Mutating a nanobody against methylmalonyl-CoA epimerase

The target was methylmalonyl-CoA epimerase from Pseudomonadota: MSEPISVSGVGQIARTVSDLAQSVAWYSDVLGLRHLYTFGNMAFFECGETRLMLTETEALAPESIVYFSSSDIVGDSNTLIARGVEFVQAPQLVHQHEDGSQEWMGFFNDPDGRPLGLMERRVGN

The starting nanobody, numbered sequentially rather than by an antibody scheme, was: QVQLQESGGGLVQAGGSLRLSCAASGRTESLVAMGWFRQAPGKEREFVAAIFLNGNYRYDADSVKGRFAISRDNAKNTVYLQMNSLKPEDTAVYYCAAQLTYRLFRKEKYYDYWGQGTQVTVSS

The predicted pose of the binder on its target:
Amino acid sequence: MSEPISVSGVGQIARTVSDLAQSVAWYSDVLGLRHLYTFGNMAFFECGETRLMLTETEALAPESIVYFSSSDIVGDSNTLIARGVEFVQAPQLVHQHEDGSQEWMGFFNDPDGRPLGLMERRVGN
Amino acid sequence: QVQLQESGGGLVQAGGSLRLSCAASGRTESLVAMGWFRQAPGKEREFVAAIFLNGNYRYDADSVKGRFAISRDNAKNTVYLQMNSLKPEDTAVYYCAAQLTYRLFRKEKYYDYWGQGTQVTVSS
């Protein structure tokens, strides 16, 4: 009988940035995430139960795309576009489940020009 | 389209001060940031300072930190560069530039509009 591990969720996501101060201002003032604190070359944001950490580095590497959950992906994307966020893909339906619910996703760039996602699962029918 | 017009350049003695202005006209509501670059004779254009137009974030290059201050007056669609404690090495043509989307301040390729430049000459 195998013993299960106790992993229960994503506690923290790290994302590299080339300019920490500018990225902190962008995440807090443009995206509206709550800045928690900054230590040295790392800054931390509240993002639901997951903490987002930005780490300043000159050598940006490919990273997983972080998708932010939205309760109104079309409205939120329009607000971000009006604020000057560079969208590379407008929100669109990417999958419809058998129960009629829909997966919507859109993509936009951070100040380094690397993608972030916006996502919503809409009730169908 | 957006047009940028610099003013306030000139000749000043070392240790003196100047204030540059950059007035934006046209469809300025789409701008998110503005900044200043400079180019000395025989050198590449370098970043000086930039500011978010809808926030309090501003950033100065290390070479001018503590001596130059960028500010804005959104009612006039104008940014300013206050230059204090000027040195002969600050002699350059100063260019205003503006961004339509939030990108890194330090990379000139991320600016969508540019002014024609204003000469600043600091004599010893």

Every structure and binding outcome here came from prediction, and nothing was measured.

The first candidate, Y57F in CDR2, was predicted to boost binding over the starting design. The tyrosine had packed against target helix residues A21, Q22 and A25 and hydrogen-bonded to the Q22 backbone. Phenylalanine gave up that bond but kept the packing, while the nanobody's Y59 gained a hydrogen bond to target D19. A plain ring may suit this alanine-rich patch better. The candidate became the reference, the design on which further mutations were made and against which they were judged.

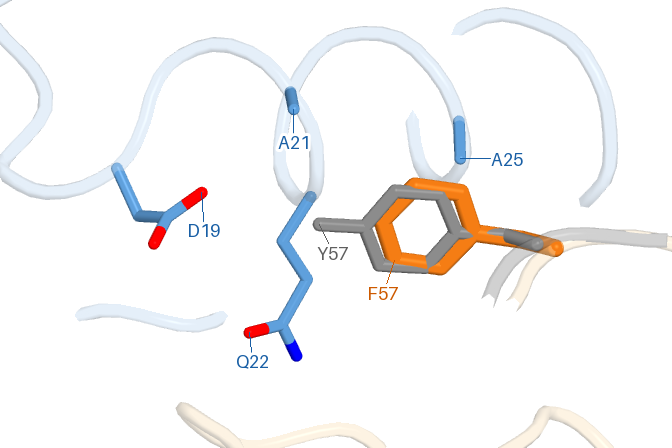
Y57F beside target D19, A21, Q22 and A25, with the old side chain in gray, the new one in orange and target residues in blue. Only one of the repeated predictions is pictured each time, with dashes for its possible hydrogen bonds; some don't hold up in repeat predictions, and the text doesn't count them.

F57Y+Y102F gave a far poorer predicted binder. It restored the hydroxyl at 57 and removed one in CDR3, where Y102 had rested on target W26, V30 and G84 and made a backbone hydrogen bond with G84. No reliable pose emerged. Since the starting design had docked with Y57, suspicion fell on position 102, although the pair could not settle the matter.

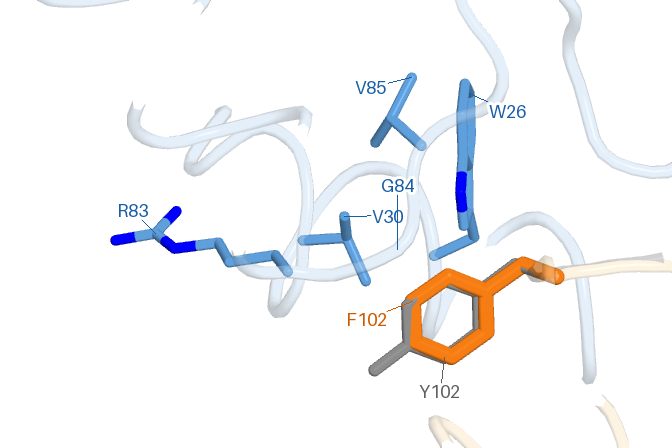
Y102F with target W26, V30, R83, G84 and V85.

Y102F alone was predicted to diminish binding sharply. The pose shifted, and the ring kept target W26 but traded V30 and G84 for P111. The nanobody's F57 also left target A21 and Q22 for W26. Phenylalanine can make the same backbone bonds as tyrosine, so the old contacts did not fully explain the loss, but the hydroxyl apparently helped seat the ring.

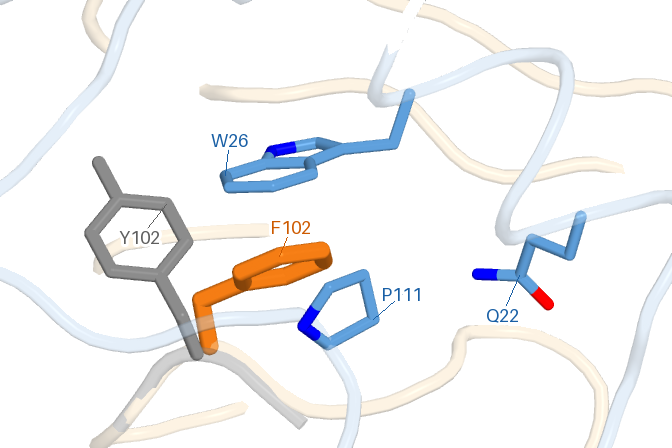
Y102F with target Q22, W26 and P111, the old binder laid onto the new pose.

With F52Y in CDR2, predicted binding was essentially unchanged. Either ring lay against target A25, and the added hydroxyl found no partner on the target. In CDR3, Y102 exchanged its bond to target G84 for one to the R83 backbone, and R106 lost its packing on target D19. The hydroxyl seemed tolerable but unhelpful, and the reference kept F52.

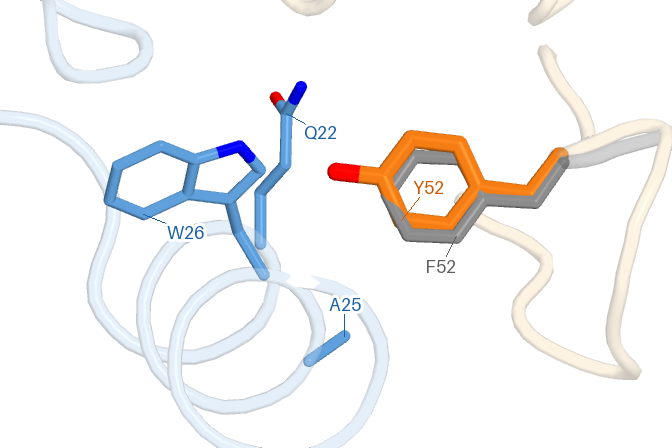
F52Y with target Q22, A25 and W26.

The candidate F57Y+Y59F+L100F was a much poorer predicted binder. The ring at 57 moved from target A21, Q22 and A25 to A25 and D29. F59, unable to hydrogen-bond to target D19, packed on A21 and Q22 instead. In CDR3, position 100 only grazed target G84 with either side chain, while R103 lost its packing on target P111 and R106 its bond to the S18 backbone. The rearranged CDR2 rings were a plausible cause, but no mutation could be singled out.

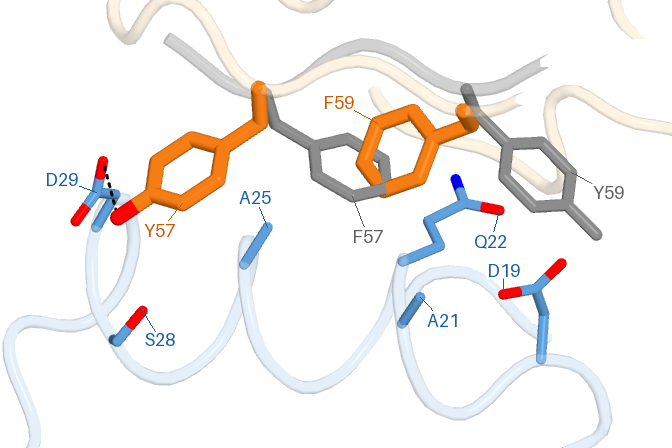
F57Y and Y59F with target D19, A21, Q22, A25, S28 and D29.

R103P in CDR3 was predicted to diminish binding severely. The arginine had formed a salt bridge with target E86, packed on P111 and hydrogen-bonded to its backbone, and used its own backbone to bond to Q22. With proline, the nanobody could not be placed with confidence. Proline lacks the charge, the reach and the backbone NH, and it restricts loop shape, so several supports probably failed together.

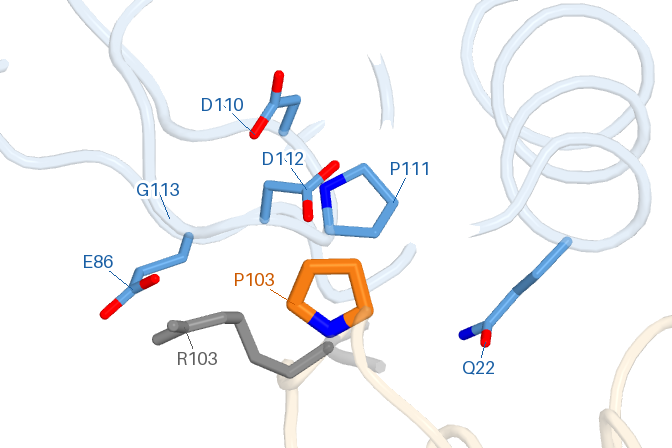
R103P with target Q22, E86, D110, P111, D112 and G113, the variant laid onto the earlier design's pose.

Y59E in CDR2 also made a far poorer predicted binder, with no dependable pose. The tyrosine had hydrogen-bonded to target D19. Glutamate would bring a negative charge toward that aspartate while removing both the hydroxyl and the ring, so repulsion may have compounded the lost bond.

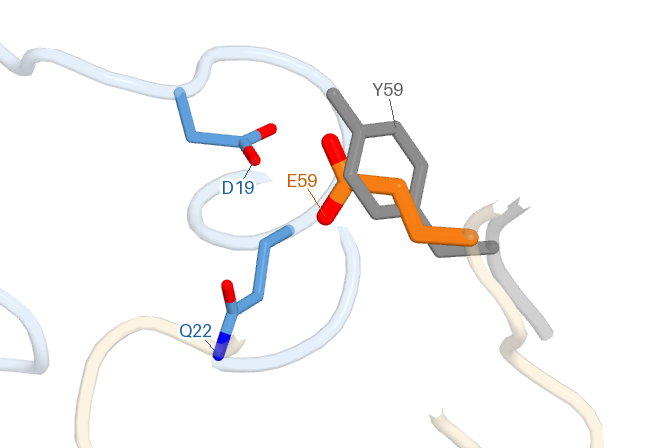
Y59E with target D19 and Q22.

Y102Q was predicted to diminish binding greatly, and the docking again became uncertain. Glutamine can form hydrogen bonds, but it lacks the broad, flat face that tyrosine had laid on target W26, V30 and G84. Read together with Y102F, this suggested that the site needed both the ring and its hydroxyl.

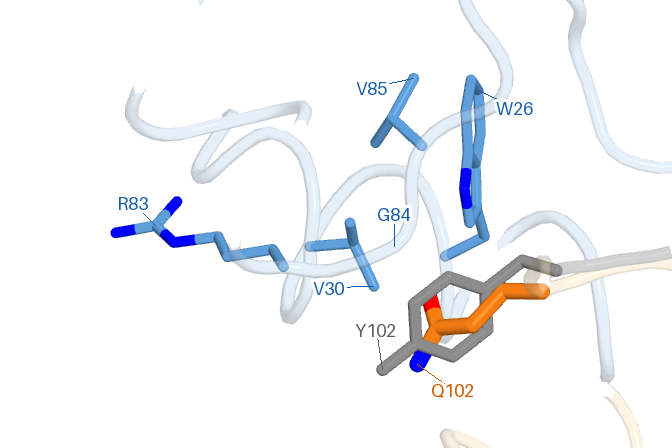
Y102Q with target W26, V30, R83, G84 and V85, the variant laid onto the earlier design's pose.

T101D in CDR3 yielded a poorer predicted binder. Threonine had packed against target E86, and aspartate put a like charge next to it. The nanobody's neighboring R103 lost both its salt bridge with E86 and its packing on target P111. Repulsion was the likely cause, and a new contact between the nanobody's V32 and target G84 did not compensate.

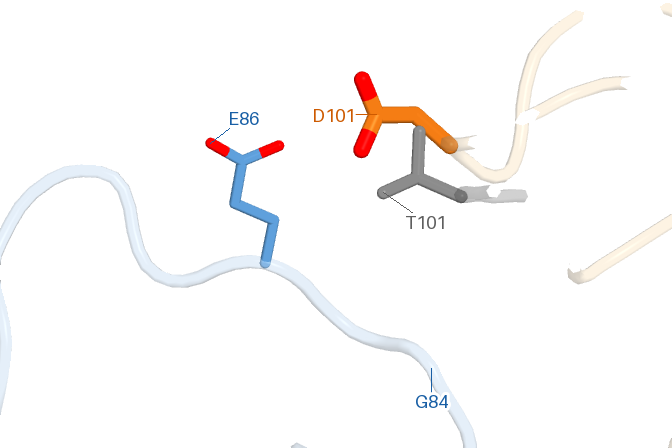
T101D with target G84 and E86.

The CDR3 pair L104I+R106I was predicted to diminish binding by a wide margin. L104 had packed on target P111 and D112, with a backbone hydrogen bond to P111. R106 had formed a salt bridge with target D19 and bonded to the S18 backbone. The candidate docked differently, with I104 on target V88, F107 and P115 and I106 just brushing V88 and Q89. Losing the charged anchor or branching the side chain near the backbone at 104 could each have unseated the loop. The reference still carried only Y57F.

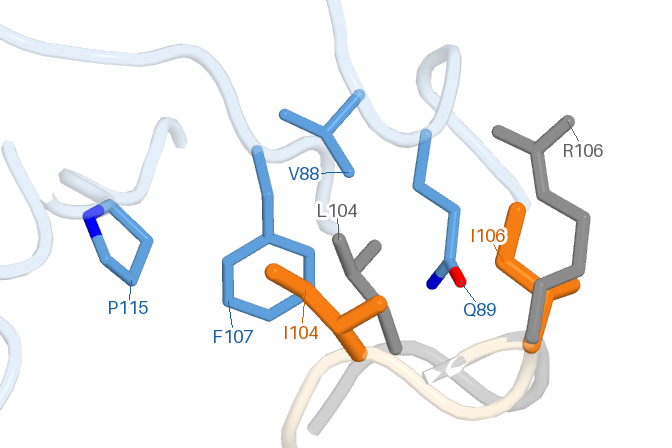
L104I and R106I with target V88, Q89, F107 and P115, the old binder laid onto the new pose.

G55S+L100K was a better predicted binder. In CDR2, glycine had made no lasting contact, whereas serine packed against target D29 and hydrogen-bonded to it, as a small hydroxyl beside a carboxylate readily can. K100, like the leucine before it, scarcely reached target G84. The contacts pointed to serine, though lysine's charge might also have helped on this acidic target, and neither was tested alone. Both entered the reference.

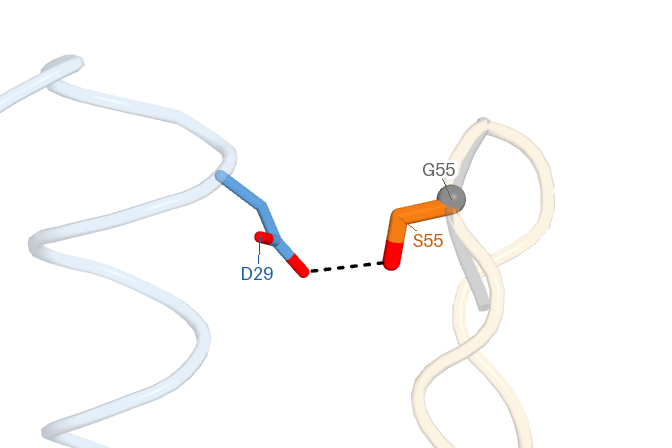
G55S with target D29.

S30I+N54I+N56D was predicted to boost binding further. None of the three original residues had held a steady contact. In CDR2, I54 now packed on target V30 and R83, plausibly using the nonpolar stem of the arginine, while D56 remained unengaged. I30 in CDR1 lightly touched target I81, A82 and G84. Elsewhere, the nanobody's V32 gained packing on target G84, F52 reached W26, and T101 hydrogen-bonded to E86, although R103 and L104 lost their packing on P111. Wider hydrophobic coverage may explain the gain, but credit belonged to the set, and all three were carried into the reference.

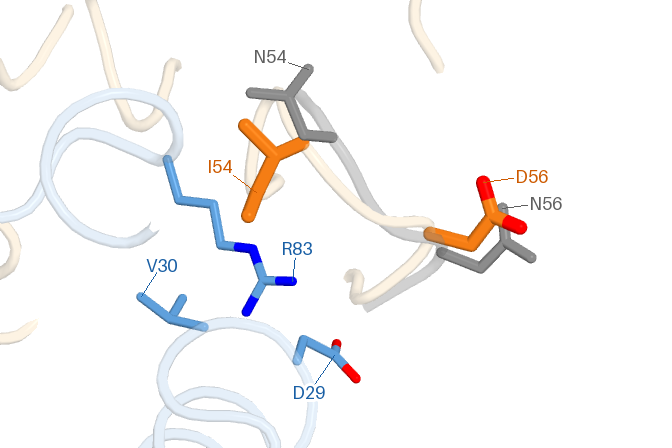
N54I and N56D with target D29, V30 and R83.

F52Y+S55K+L104Y was predicted to diminish binding. Leucine 104 had by then packed on target S18 and kept its backbone bond to P111. Tyrosine lost that bond but touched target S18, D19, Q22, P111 and D112, with hydrogen bonds to S23, D112 and the S18 backbone. CDR2, however, gave ground. K55 lost serine's bond to target D29 and brought a positive charge near R83, Y52 lost W26, F57 lost A21, and Y59 lost D19. A richer set of contacts at one position evidently did not ensure a better interface overall.

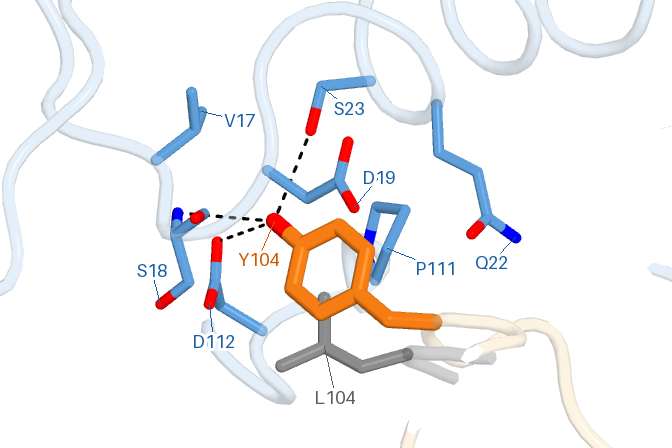
L104Y with target V17, S18, D19, Q22, S23, P111 and D112.

A far poorer predicted binder came from I54T+L104F, which had no trustworthy pose. Threonine offered less nonpolar surface to target V30 and R83, and phenylalanine put a bulky ring where leucine had fitted by target S18 and P111. Earlier designs had docked with polar N54, and another with bulky Y104, so neither polarity nor size alone accounted for the result.

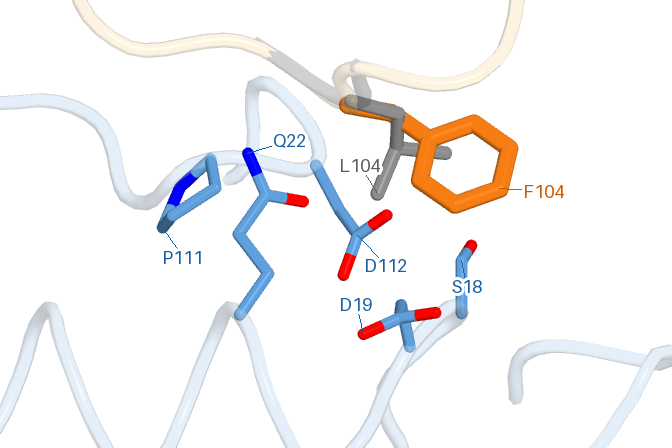
L104F with target S18, D19, Q22, P111 and D112.

V32G in CDR1 was a poorer predicted binder than the reference. Valine had packed on target G84, which glycine hardly reached, and the nanobody's T101 lost its hydrogen bond to target E86. With no side chain on G84, the nanobody probably had to supply the bulk for that contact, and valine may also have steadied CDR3.

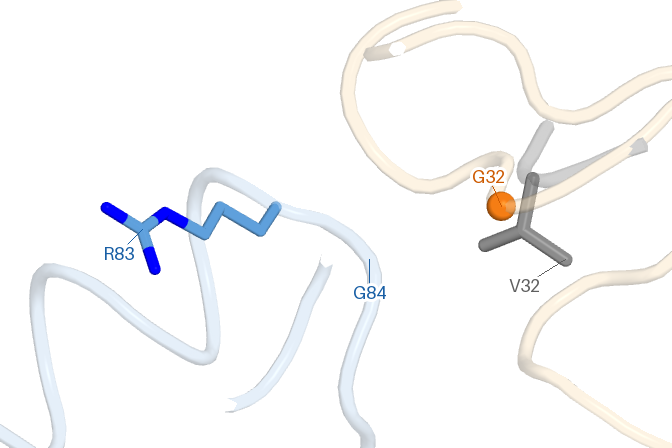
V32G with target R83 and G84.

F105V in CDR3 was predicted to diminish binding markedly. Valine kept both the backbone hydrogen bond to target Q22 and the packing against it, while the nanobody's F52 lost target W26 and picked up Q22. These modest changes did not explain so large a drop. The bigger ring may have covered Q22 more fully or braced the loops around it.

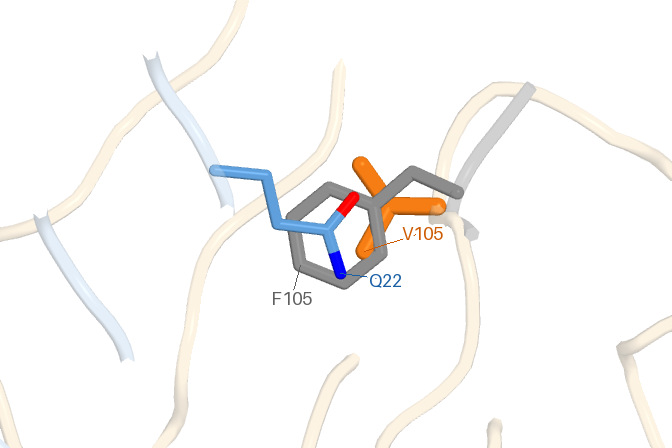
F105V with target Q22.

S55T+F105V was likewise a much poorer predicted binder. Threonine packed on target D29 without serine's hydrogen bond, and V105 again retained the Q22 contacts. The nanobody's F52 left target A25 and W26 for Q22, and T101 merely packed on target E86 instead of bonding to it. Because F105V had been so costly alone, the effect of S55T remained unclear, beyond its failure to rescue the candidate.

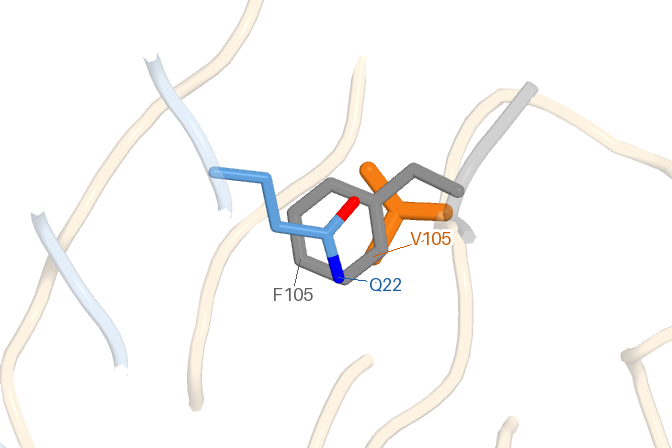
F105V, from the S55T+F105V candidate, with target Q22.

The best design overall carried S30I+N54I+G55S+N56D+Y57F+L100K. It was a far better predicted binder than the starting nanobody, with a confidently modelled interface.

Its sequence was: QVQLQESGGGLVQAGGSLRLSCAASGRTEILVAMGWFRQAPGKEREFVAAIFLISDFRYDADSVKGRFAISRDNAKNTVYLQMNSLKPEDTAVYYCAAQKTYRLFRKEKYYDYWGQGTQVTVSS

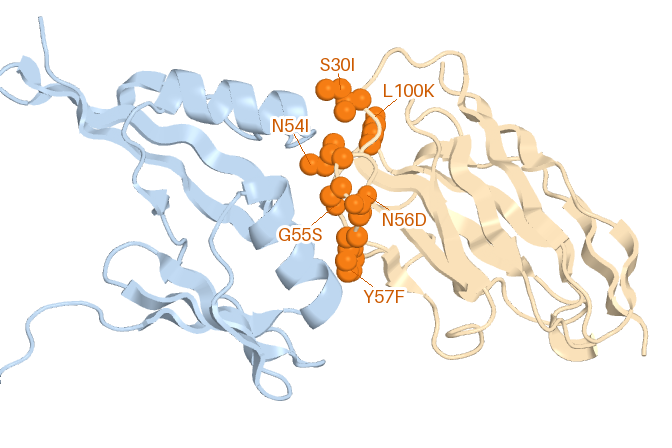
The whole final complex, with the target in pale blue, the nanobody in pale orange and side chains that differ from the start as orange spheres.

Against this target, the predictions favored preserving the CDR3 core. Position 102 called for tyrosine, which in the final model lay on target W26, V30, G84 and V85 and hydrogen-bonded to the R83 backbone. Position 105 favored a large ring over valine against target Q22, and 101 a neutral hydroxyl beside target E86. R103 bonded to the target backbone at P111 and D112, L104 fitted by S18 and P111, and R106 paired with D19, although the last two were only ever mutated alongside other changes.

The predicted gains came with mutations around that core, chiefly in CDR2. Phenylalanine at 57 suited target A21, Q22 and A25, alongside F52 on A25 and W26. The best combination also placed a hydrophobic side chain at 54 against target V30 and R83, a serine at 55 beside D29, a tyrosine at 59 bonded to D19, and a valine at 32 against G84. The predictions disfavored acidic side chains facing target D19 or E86, proline at 103, smaller residues at 32 or 105, and the loss of either the ring or the hydroxyl at 102.